# Sequence edits in a minibinder against a DUF2442 domain-containing protein

The target is a DUF2442 domain-containing protein from a Flavobacteriales bacterium.

Target sequence: MSSSKRGNGTSAVRAGKGMDVIEAMILREGLRIADVHPYKDLDLLAIILNSGDVLQARLSDFERLKKATDAQLKKWRLIGGGIGINWDTLDEDLSLRGFIRDSAQQEALRRITARKPATKGKRTSADARAK

Starting binder sequence: SLEEEAVRLLAENPPKAREQLDKLEEIVKENMDKSPVEIIDAIQEFHKKTPDPPFRKVLRKLARILFPPGGSARRKKARLLRVIRELKRRV

Predicted structure:
Amino acid sequence: MSSSKRGNGTSAVRAGKGMDVIEAMILREGLRIADVHPYKDLDLLAIILNSGDVLQARLSDFERLKKATDAQLKKWRLIGGGIGINWDTLDEDLSLRGFIRDSAQQEALRRITARKPATKGKRTSADARAK
Amino acid sequence: SLEEEAVRLLAENPPKAREQLDKLEEIVKENMDKSPVEIIDAIQEFHKKTPDPPFRKVLRKLARILFPPGGSARRKKARLLRVIRELKRRV
């Protein structure tokens, strides 16, 4: 018997038991990738959803896409009608779920760092006290 | 921040940077009613004609303004224009 981590099978099945929140949202909203635009010079992968929403990813975050030429990057195909993207010539598969998860993580980090003004400037009460 | 890093990259040649930012502003203004992808296409064509390394890095930073998660495309386009204009003033 494999470990309990592998007995679930949720990672491999869209309709399987234990579907995570993102997969459930994709099914409920009927979200699909409709189009893909790689821009190597800008280190940008723009992902257009059937809803009209646009997701972005950095090509350099994916080792096999990072090394690819523009011509190779343009040879993509949708998987399962838009639940993923495949680049056969690069042996790379990326999922809509993954793009949504990464986008949500970036937004959460942006919101956290926007609430903490502790980047380069120290929190100085001096301006408040000086007045 | 994005603006502070961009200003540092452009400060080595302010007149060239201002000329490049003027052209970029016109491209964005001319395409304000188009999709973010169409604006990025126009930016990439501009980038191909001006292979200046510091400006190329700035273009990569600015392109990300159009595609953060959440928010309306209209607000992102407006923010892009404001950042370009701010960079022009600071350079």
């Amino acid at each position: 018997m494999s470990s309990s981590k592998r007995g679930n099978g949720t990672s491999a099945v869209r309709a399987g038991k234990g579907m995570d929140v993102i997969e459930a949202m994709i099914l409920r909203e009927g979200l699909r990738i409709a189009d893909v635009h790689p821009y190597k010079d800008l280190d940008l992968l723009a992902i257009i959803l059937n809803s009209g929403d646009v997701l972005q990813a950095r090509l350099s975050d994916f080792e096999r896409l990072k090394k690819a030429t523009d011509a190779q990057l343009k040879k993509w195909r949708l998987i399962g009608g838009g639940i993923g993207i495949n680049w056969d010539t690069l042996d790379e598969d990326l999922s809509l779920r993954g793009f949504i998860r990464d986008s949500a993580q970036q937004e959460a980090l942006r919101r956290i760092t926007a609430r903490k003004p502790a980047t380069k400037g120290k929190r100085t009460s001096a301006d408040a006290r000086a007045k | 921040s994005l603006e502070e890093e961009a200003v540092r990259l452009l400060a080595e040649n302010p007149p060239k940077a201002r000329e490049q930012l003027d052209k970029l502003e016109e491209i964005v203004k001319e395409n304000m009613d188009k999709s973010p992808v169409e604006i990025i296409d126009a930016i990439q064509e501009f980038h191909k004609k001006t292979p200046d390394p510091p400006f190329r890095k700035v273009l990569r930073k600015l392109a990300r303004i159009l595609f953060p998660p959440g928010g309306s495309a209209r607000r992102k386009k407006a923010r892009l224009l404001r950042v370009i204009r701010e960079l022009k003033r600071r350079v």

All structures and effects on binding described here are computed, not measured.

## 1. Ile40Phe and Arg56Lys

Ile40Phe with Arg56Lys comes out ahead of the starting design in the prediction and becomes the template for further edits. On binder helix 3, Ile40 lies against target Tyr39 and Leu44; phenylalanine keeps both and also reaches Leu42 and Gln56. Binder position 56 has no lasting target contact either way, so fuller packing by the ring is the likelier cause, although the edits are not separated.

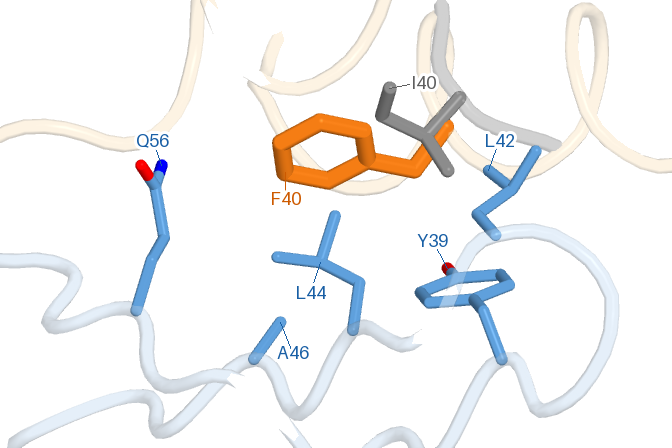
Ile40Phe, with the old side chain in gray, the new one in orange, and target Tyr39, Leu42, Leu44, Ala46 and Gln56 in blue. Dashes in these pictures mark polar contacts in a single prediction; some don't hold up in repeat predictions, and the text doesn't count them.

## 2. Asp41Asn and Phe67Tyr

Together, Asp41Asn and Phe67Tyr come out far behind the template in the prediction. In the template, binder Asp41 hydrogen-bonds to target Tyr39, while the loop residue Phe67 rests on target Leu44, Gln56, Ala57 and Arg58. The variant cannot be placed reliably on the target, and either the lost charge or the added hydroxyl could be responsible.

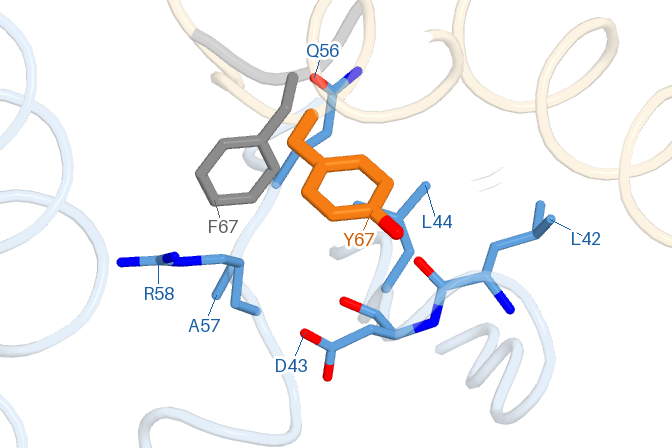
Phe67Tyr, overlaid on the template's pose near target Leu44, Gln56, Ala57 and Arg58.

## 3. Pro36Asp, Phe40Trp, Ile43Ser and Leu66Ile

The prediction puts Pro36Asp, Phe40Trp, Ile43Ser and Leu66Ile far behind, with no dependable binding mode. Template Pro36, Phe40 and Ile43 cover a hydrophobic patch that includes target Val54, Leu44 and Leu42, whereas Leu66 only grazes target Gln56. Polar residues may suit this patch poorly, and tryptophan may crowd it, but no single edit can be blamed.

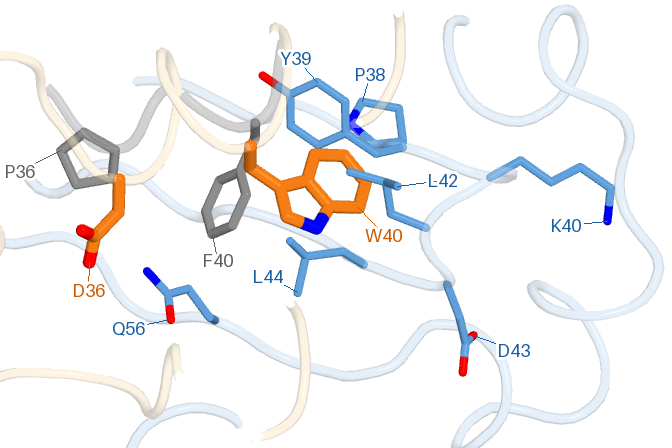
Phe40Trp and Pro36Asp, overlaid on the template's pose near target Tyr39, Leu42, Leu44 and Gln56.

## 4. Gln44Ser and Phe67Glu

With Gln44Ser and Phe67Glu, the design comes out far behind in the prediction, and its placement is uncertain. Gln44, on binder helix 3, hydrogen-bonds to the backbone of target Lys40 and Asp41, which serine may be too short to reach. Glutamate at binder position 67 puts a charge where a ring meets target Leu44, another plausible cost.

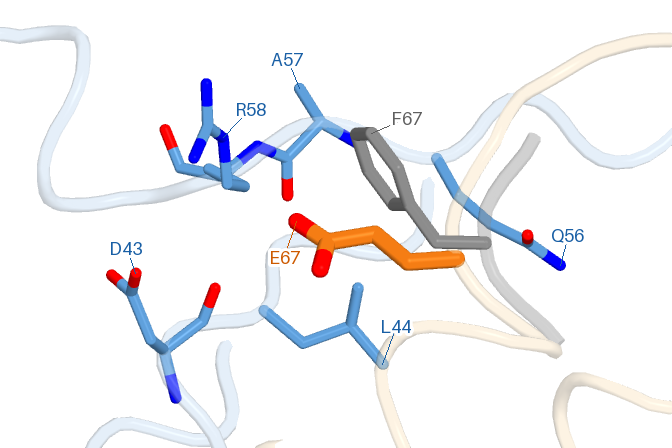
Phe67Glu, overlaid on the template's pose near target Asp43, Leu44, Gln56 and Arg58.

## 5. Val37Tyr and Lys48Ala

Val37Tyr and Lys48Ala leave the design far behind in the prediction. Template Val37 fits against target His37 and Ile48, and Lys48, further along helix 3, touches target Asp41. No trustworthy complex emerges, perhaps because tyrosine is too bulky for the valine's site or because alanine removes a positive charge beside an acidic residue.

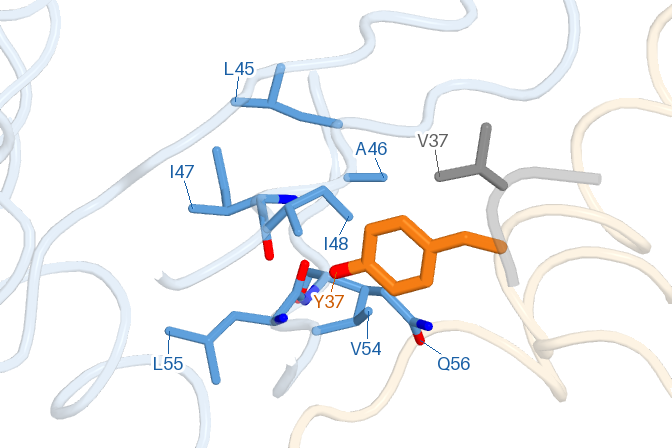
Val37Tyr, overlaid on the template's pose near target Ala46, Ile48 and Val54.

## 6. Phe40His, Phe67Lys, Pro68Gly and Lys76Glu

The combination of Phe40His, Phe67Lys, Pro68Gly and Lys76Glu comes out far behind in the prediction and has no well-defined position on the target. Both phenylalanines that cover target Leu44 become polar, and the loop proline that meets target Arg110 becomes flexible. Binder Lys76, on helix 5, only brushes target Gln56. Lost hydrophobic packing is a reasonable but unisolated explanation.

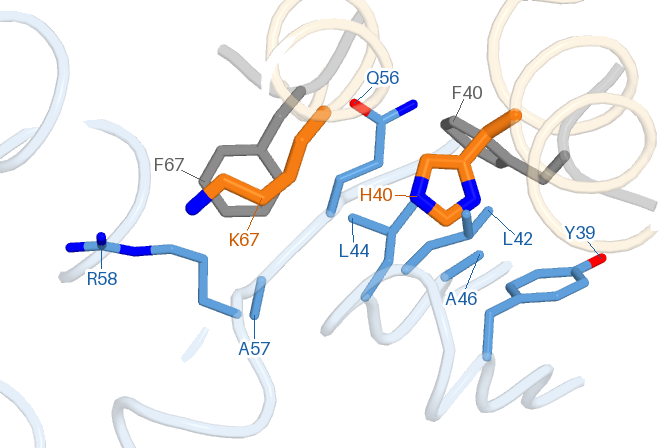
Phe67Lys and Phe40His, overlaid on the template's pose near target Tyr39, Leu44, Gln56 and Arg58.

## 7. Asp41Asn, Gln44Trp, Arg64Tyr and Phe67Thr

Asp41Asn, Gln44Trp, Arg64Tyr and Phe67Thr together fall far behind in the prediction. In the template, the first two positions meet target Tyr39 and the last two meet target Arg58. Replacing binder Arg64 removes a like-charge pairing with that arginine, but any benefit may be outweighed by the new bulky rings or the loss of Phe67. The modelled complex is too uncertain to tell.

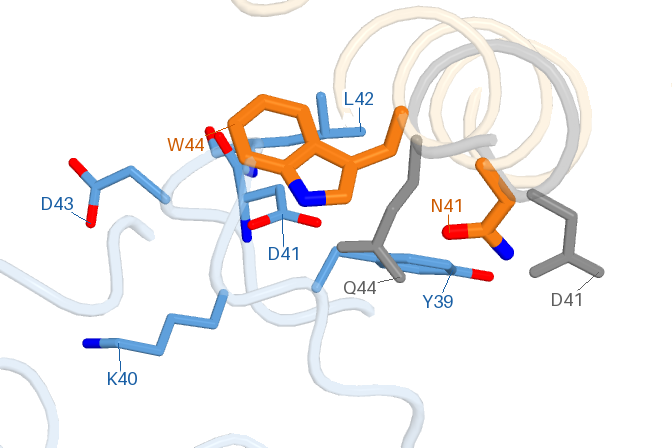
Gln44Trp and Asp41Asn, overlaid on the template's pose near target Tyr39 through Asp43.

## 8. Phe40Glu

Phe40Glu alone comes out behind in the prediction. The binder adopts a different pose, exchanging the ring's contacts with target Tyr39, Leu42, Leu44 and Gln56 for a hydrogen bond to target Ser95 and a salt bridge with Arg97. This suggests that the original patch disfavors a carboxylate and that the new polar contacts do not compensate.

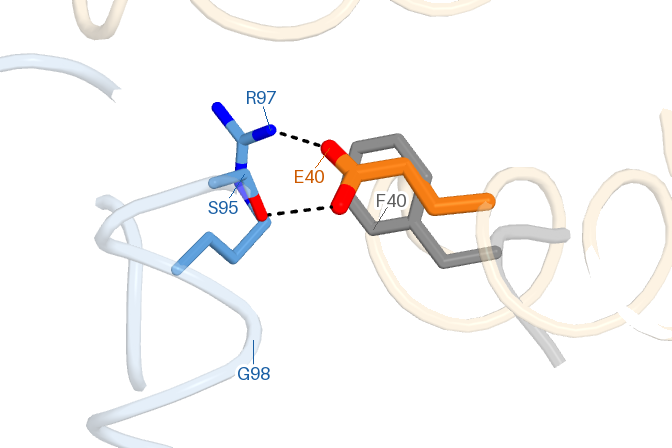
Phe40Glu, with the template overlaid on the new pose near target Ser95, Arg97 and Gly98.

## 9. Val37Asp and Arg64Lys

In the prediction, Val37Asp with Arg64Lys comes out far behind, without a credible docked arrangement. Lysine preserves the positive charge on binder helix 4 near target Arg58. Aspartate is the sharper change, since burying it against target Ile48 in place of valine would probably be costly, though the pair is only tested together.

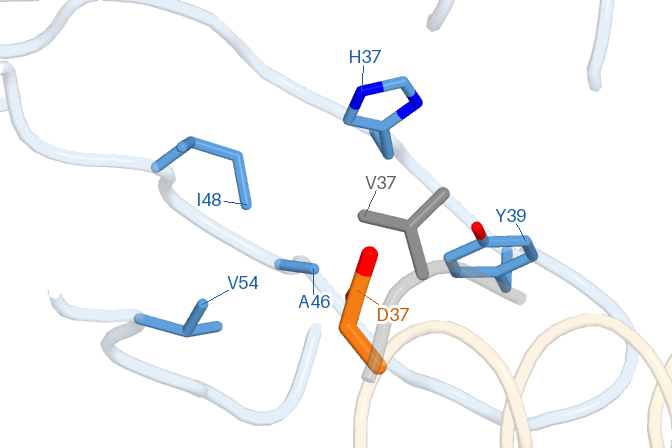
Val37Asp, overlaid on the template's pose near target His37, Tyr39 and Ile48.

## 10. Pro36Phe and Arg60Met

The design carrying Pro36Phe and Arg60Met comes out behind in the prediction. Phenylalanine meets target Val54 as proline does. On binder helix 4, Arg60 hydrogen-bonds to the backbone of target Asp41, whereas methionine only skims Asp41 and Leu42. Losing that bond may explain the setback, which occurs despite a new salt bridge between binder Arg64 and target Asp43.

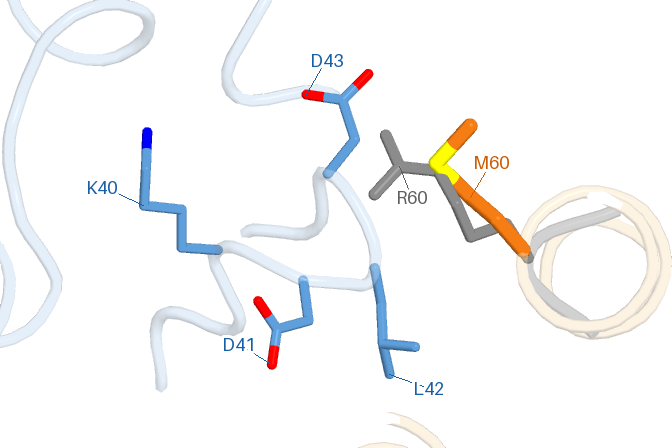
Arg60Met beside target Lys40, Asp41, Leu42 and Asp43.

## 11. Asp41Glu

Asp41Glu comes out far behind in the prediction, and the binder is no longer placed with confidence. The edit keeps the charge and lengthens the side chain by one methylene. The hydrogen bond from binder Asp41 to target Tyr39 may therefore depend on the shorter reach in this template.

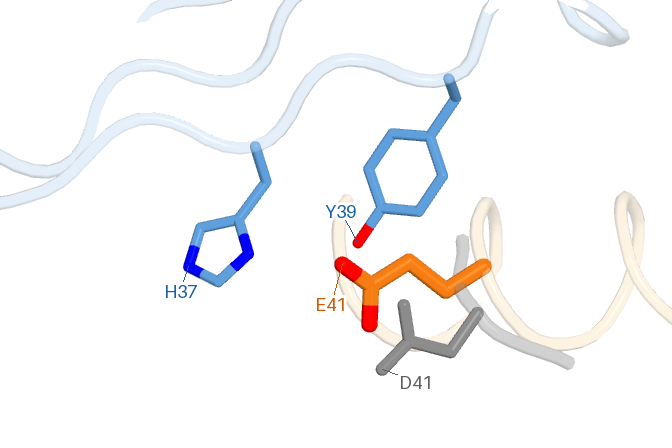
Asp41Glu, overlaid on the template's pose near target His37 and Tyr39.

## 12. Gln44Ile

Gln44Ile puts the design far behind in the prediction, with no reliable pose. Isoleucine cannot reproduce glutamine's hydrogen bonds to the backbone of target Lys40 and Asp41. It also branches close to the helix, which may crowd target Tyr39 and Leu42; this trial does not distinguish the two effects.

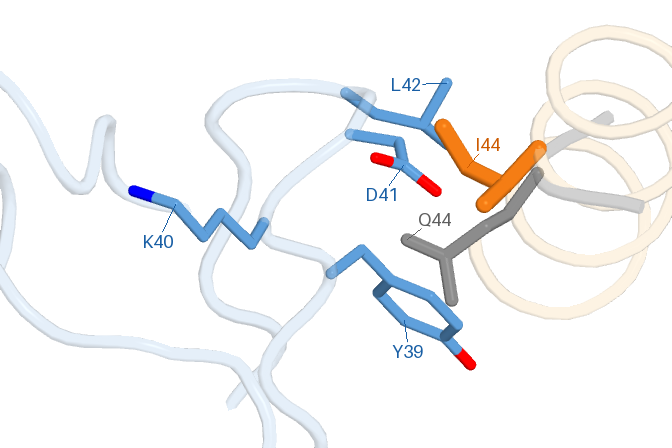
Gln44Ile, overlaid on the template's pose near target Tyr39, Lys40, Asp41 and Leu42.

## 13. Ile43Leu, Thr50Val, Phe55Met and Ile65Ala

Ile43Leu, Thr50Val, Phe55Met and Ile65Ala come out ahead in the prediction, and all four enter the template. Only position 43 contacts the target, and leucine touches target Leu42 more lightly than isoleucine does. Elsewhere, binder Phe40 gains target Ala46 and binder Ala63 gains target Leu42, while Phe67 leaves target Leu44. The helices may settle differently, but the contacts single out no edit.

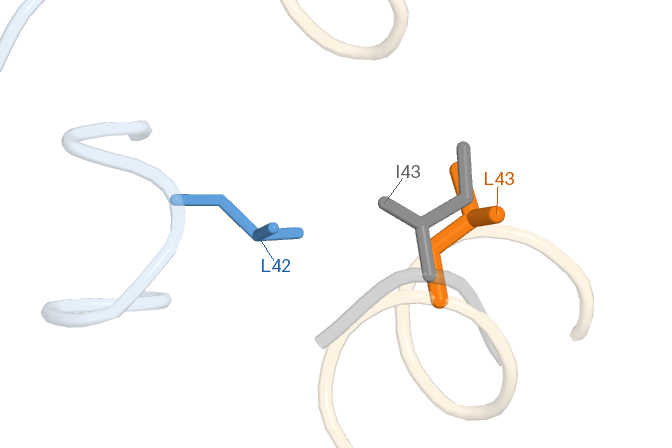
Ile43Leu beside target Leu42.

## 14. Gln44Ala

With Gln44Ala, the design comes out ahead in the prediction and becomes the template. Alanine gives up the hydrogen bond to the backbone of target Asp41 but stays against Tyr39 and Leu42, and binder Arg64 now reaches target Leu44. That bond thus appears dispensable here, which makes shape the likelier problem for isoleucine in trial 12.

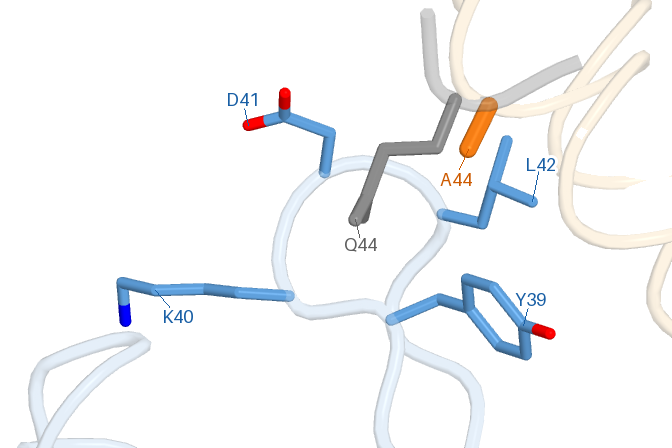
Gln44Ala beside target Tyr39, Lys40, Asp41 and Leu42.

## 15. Val7Glu, His47Tyr, Asp52Leu and Lys61Met

The prediction places Val7Glu, His47Tyr, Asp52Leu and Lys61Met far behind. Tyrosine on helix 3 keeps histidine's contacts with target Asp41 and Leu42, and the other edited residues make no persistent target contact. The pose shifts, however: the binder gains contacts around target Leu42, while its Pro36, Val37 and Phe40 lose target Val54, Ile48 and Ala46, respectively. The larger ring may displace the helix, though indirect effects of the other edits remain possible.

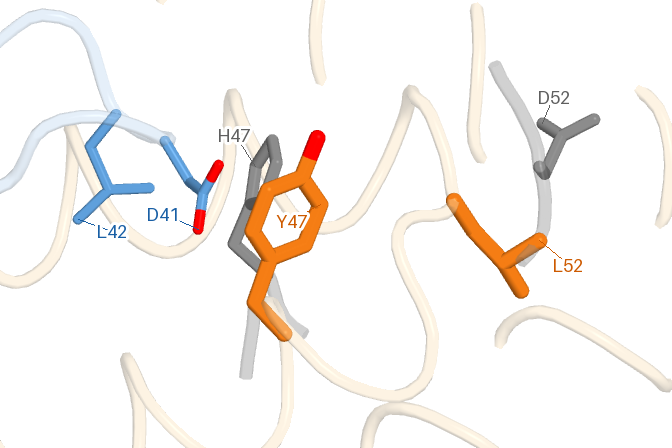
His47Tyr and Asp52Leu, shown with target Asp41 and Leu42.

## 16. Gly71Pro

Gly71Pro comes out far behind in the prediction. Neither residue at this loop position steadily touches the target, yet binder Arg64 loses its salt bridge with target Asp43 and its contact with Leu44. A new hydrogen bond from binder His47 to the backbone of target Asp41 does not make up for this. Proline may restrict the loop and disturb neighboring helix 4.

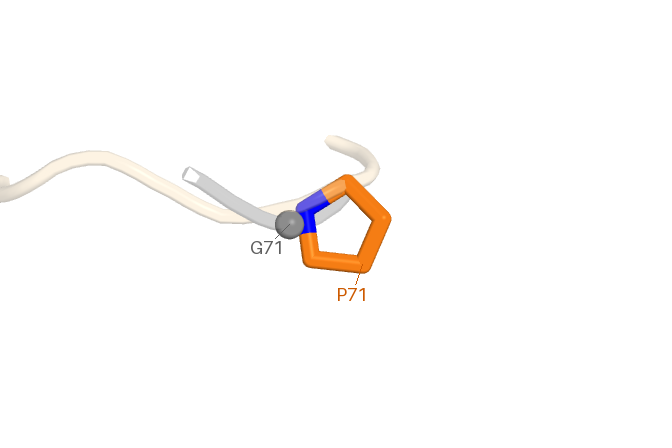
Gly71Pro, with no target residue near enough to be drawn.

## 17. Val37Ile, Asp41Glu, Arg64Met and Phe67Met

Combining Val37Ile, Asp41Glu, Arg64Met and Phe67Met leaves the design far behind in the prediction. Binder Ile37 keeps valine's packing but loses the backbone hydrogen bond to target Tyr39. Glu41 still bonds to that tyrosine, so length alone does not prevent the interaction. Met64 forfeits the salt bridge with target Asp43, and binder positions 63, 64 and 67 lose their backbone hydrogen bonds to target Gln56. These combined polar losses plausibly account for the result.

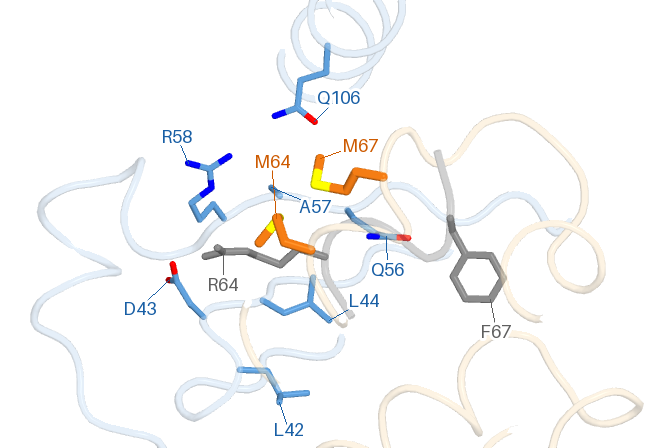
Arg64Met and Phe67Met beside target Asp43, Leu44, Gln56 and Arg58.

## 18. His47Phe

On its own, His47Phe comes out far behind in the prediction. Phenylalanine retains target Leu42 but loses Asp41, and the binder shifts. Although binder Leu43 gains packing against target Leu42, Phe40 and Ala63 lose interactions with target Gln56, and Ala44 parts from target Tyr39. Together with trial 15, this suggests that the smaller, polar histidine better suits the site beside target Asp41.

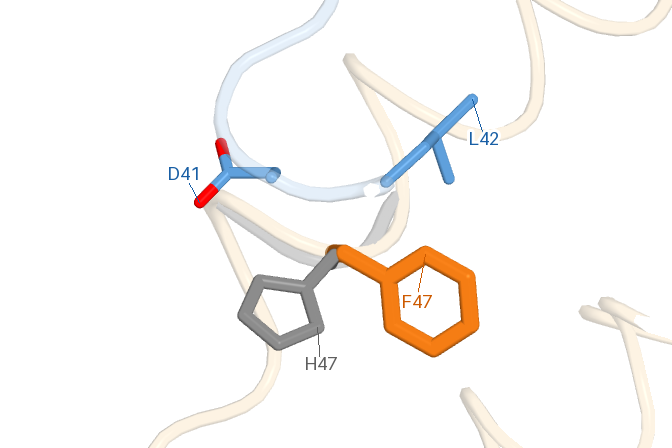
His47Phe, with the template overlaid on the new pose near target Asp41 and Leu42.

## Final design and target preferences

The best design is the template from trial 14, which comes out far ahead of the starting binder in the prediction and has a confidently modelled interface. It carries Ile40Phe, Ile43Leu, Gln44Ala, Thr50Val, Phe55Met, Arg56Lys and Ile65Ala.

Final binder sequence: SLEEEAVRLLAENPPKAREQLDKLEEIVKENMDKSPVEIFDALAEFHKKVPDPPMKKVLRKLARALFPPGGSARRKKARLLRVIRELKRRV

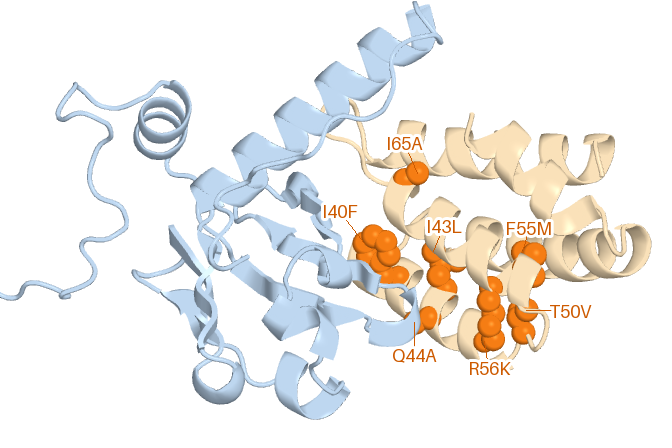
The final complex, with the target in pale blue, the binder in pale orange and side chains that differ from the start as orange spheres.

On binder helix 3, the predictions favor closely fitted nonpolar side chains: Phe40 against target Tyr39, Leu44, Ala46 and Gln56, and a small Ala44 against target Tyr39 and Leu42. Beside them, they favor specific polar residues, with aspartate over glutamate at position 41, facing target Tyr39, and histidine over phenylalanine at position 47, facing target Asp41. Binder Pro36 and Val37 extend the packing to target Val54 and Ile48, although their replacements are tested only in combinations.

On helix 4 and the following loop, the favored design keeps Arg60 bonded to the backbone of target Asp41, Arg64 paired with target Asp43, and Phe67 against target Val54, along with backbone hydrogen bonds to target Gln56. The support for these side chains likewise comes from combined edits.

The clearest things to avoid in the binder, according to the predictions, are a negative charge at position 40, a longer acid at 41, a branched isoleucine at 44, a larger aromatic ring at 47 and proline in place of Gly71.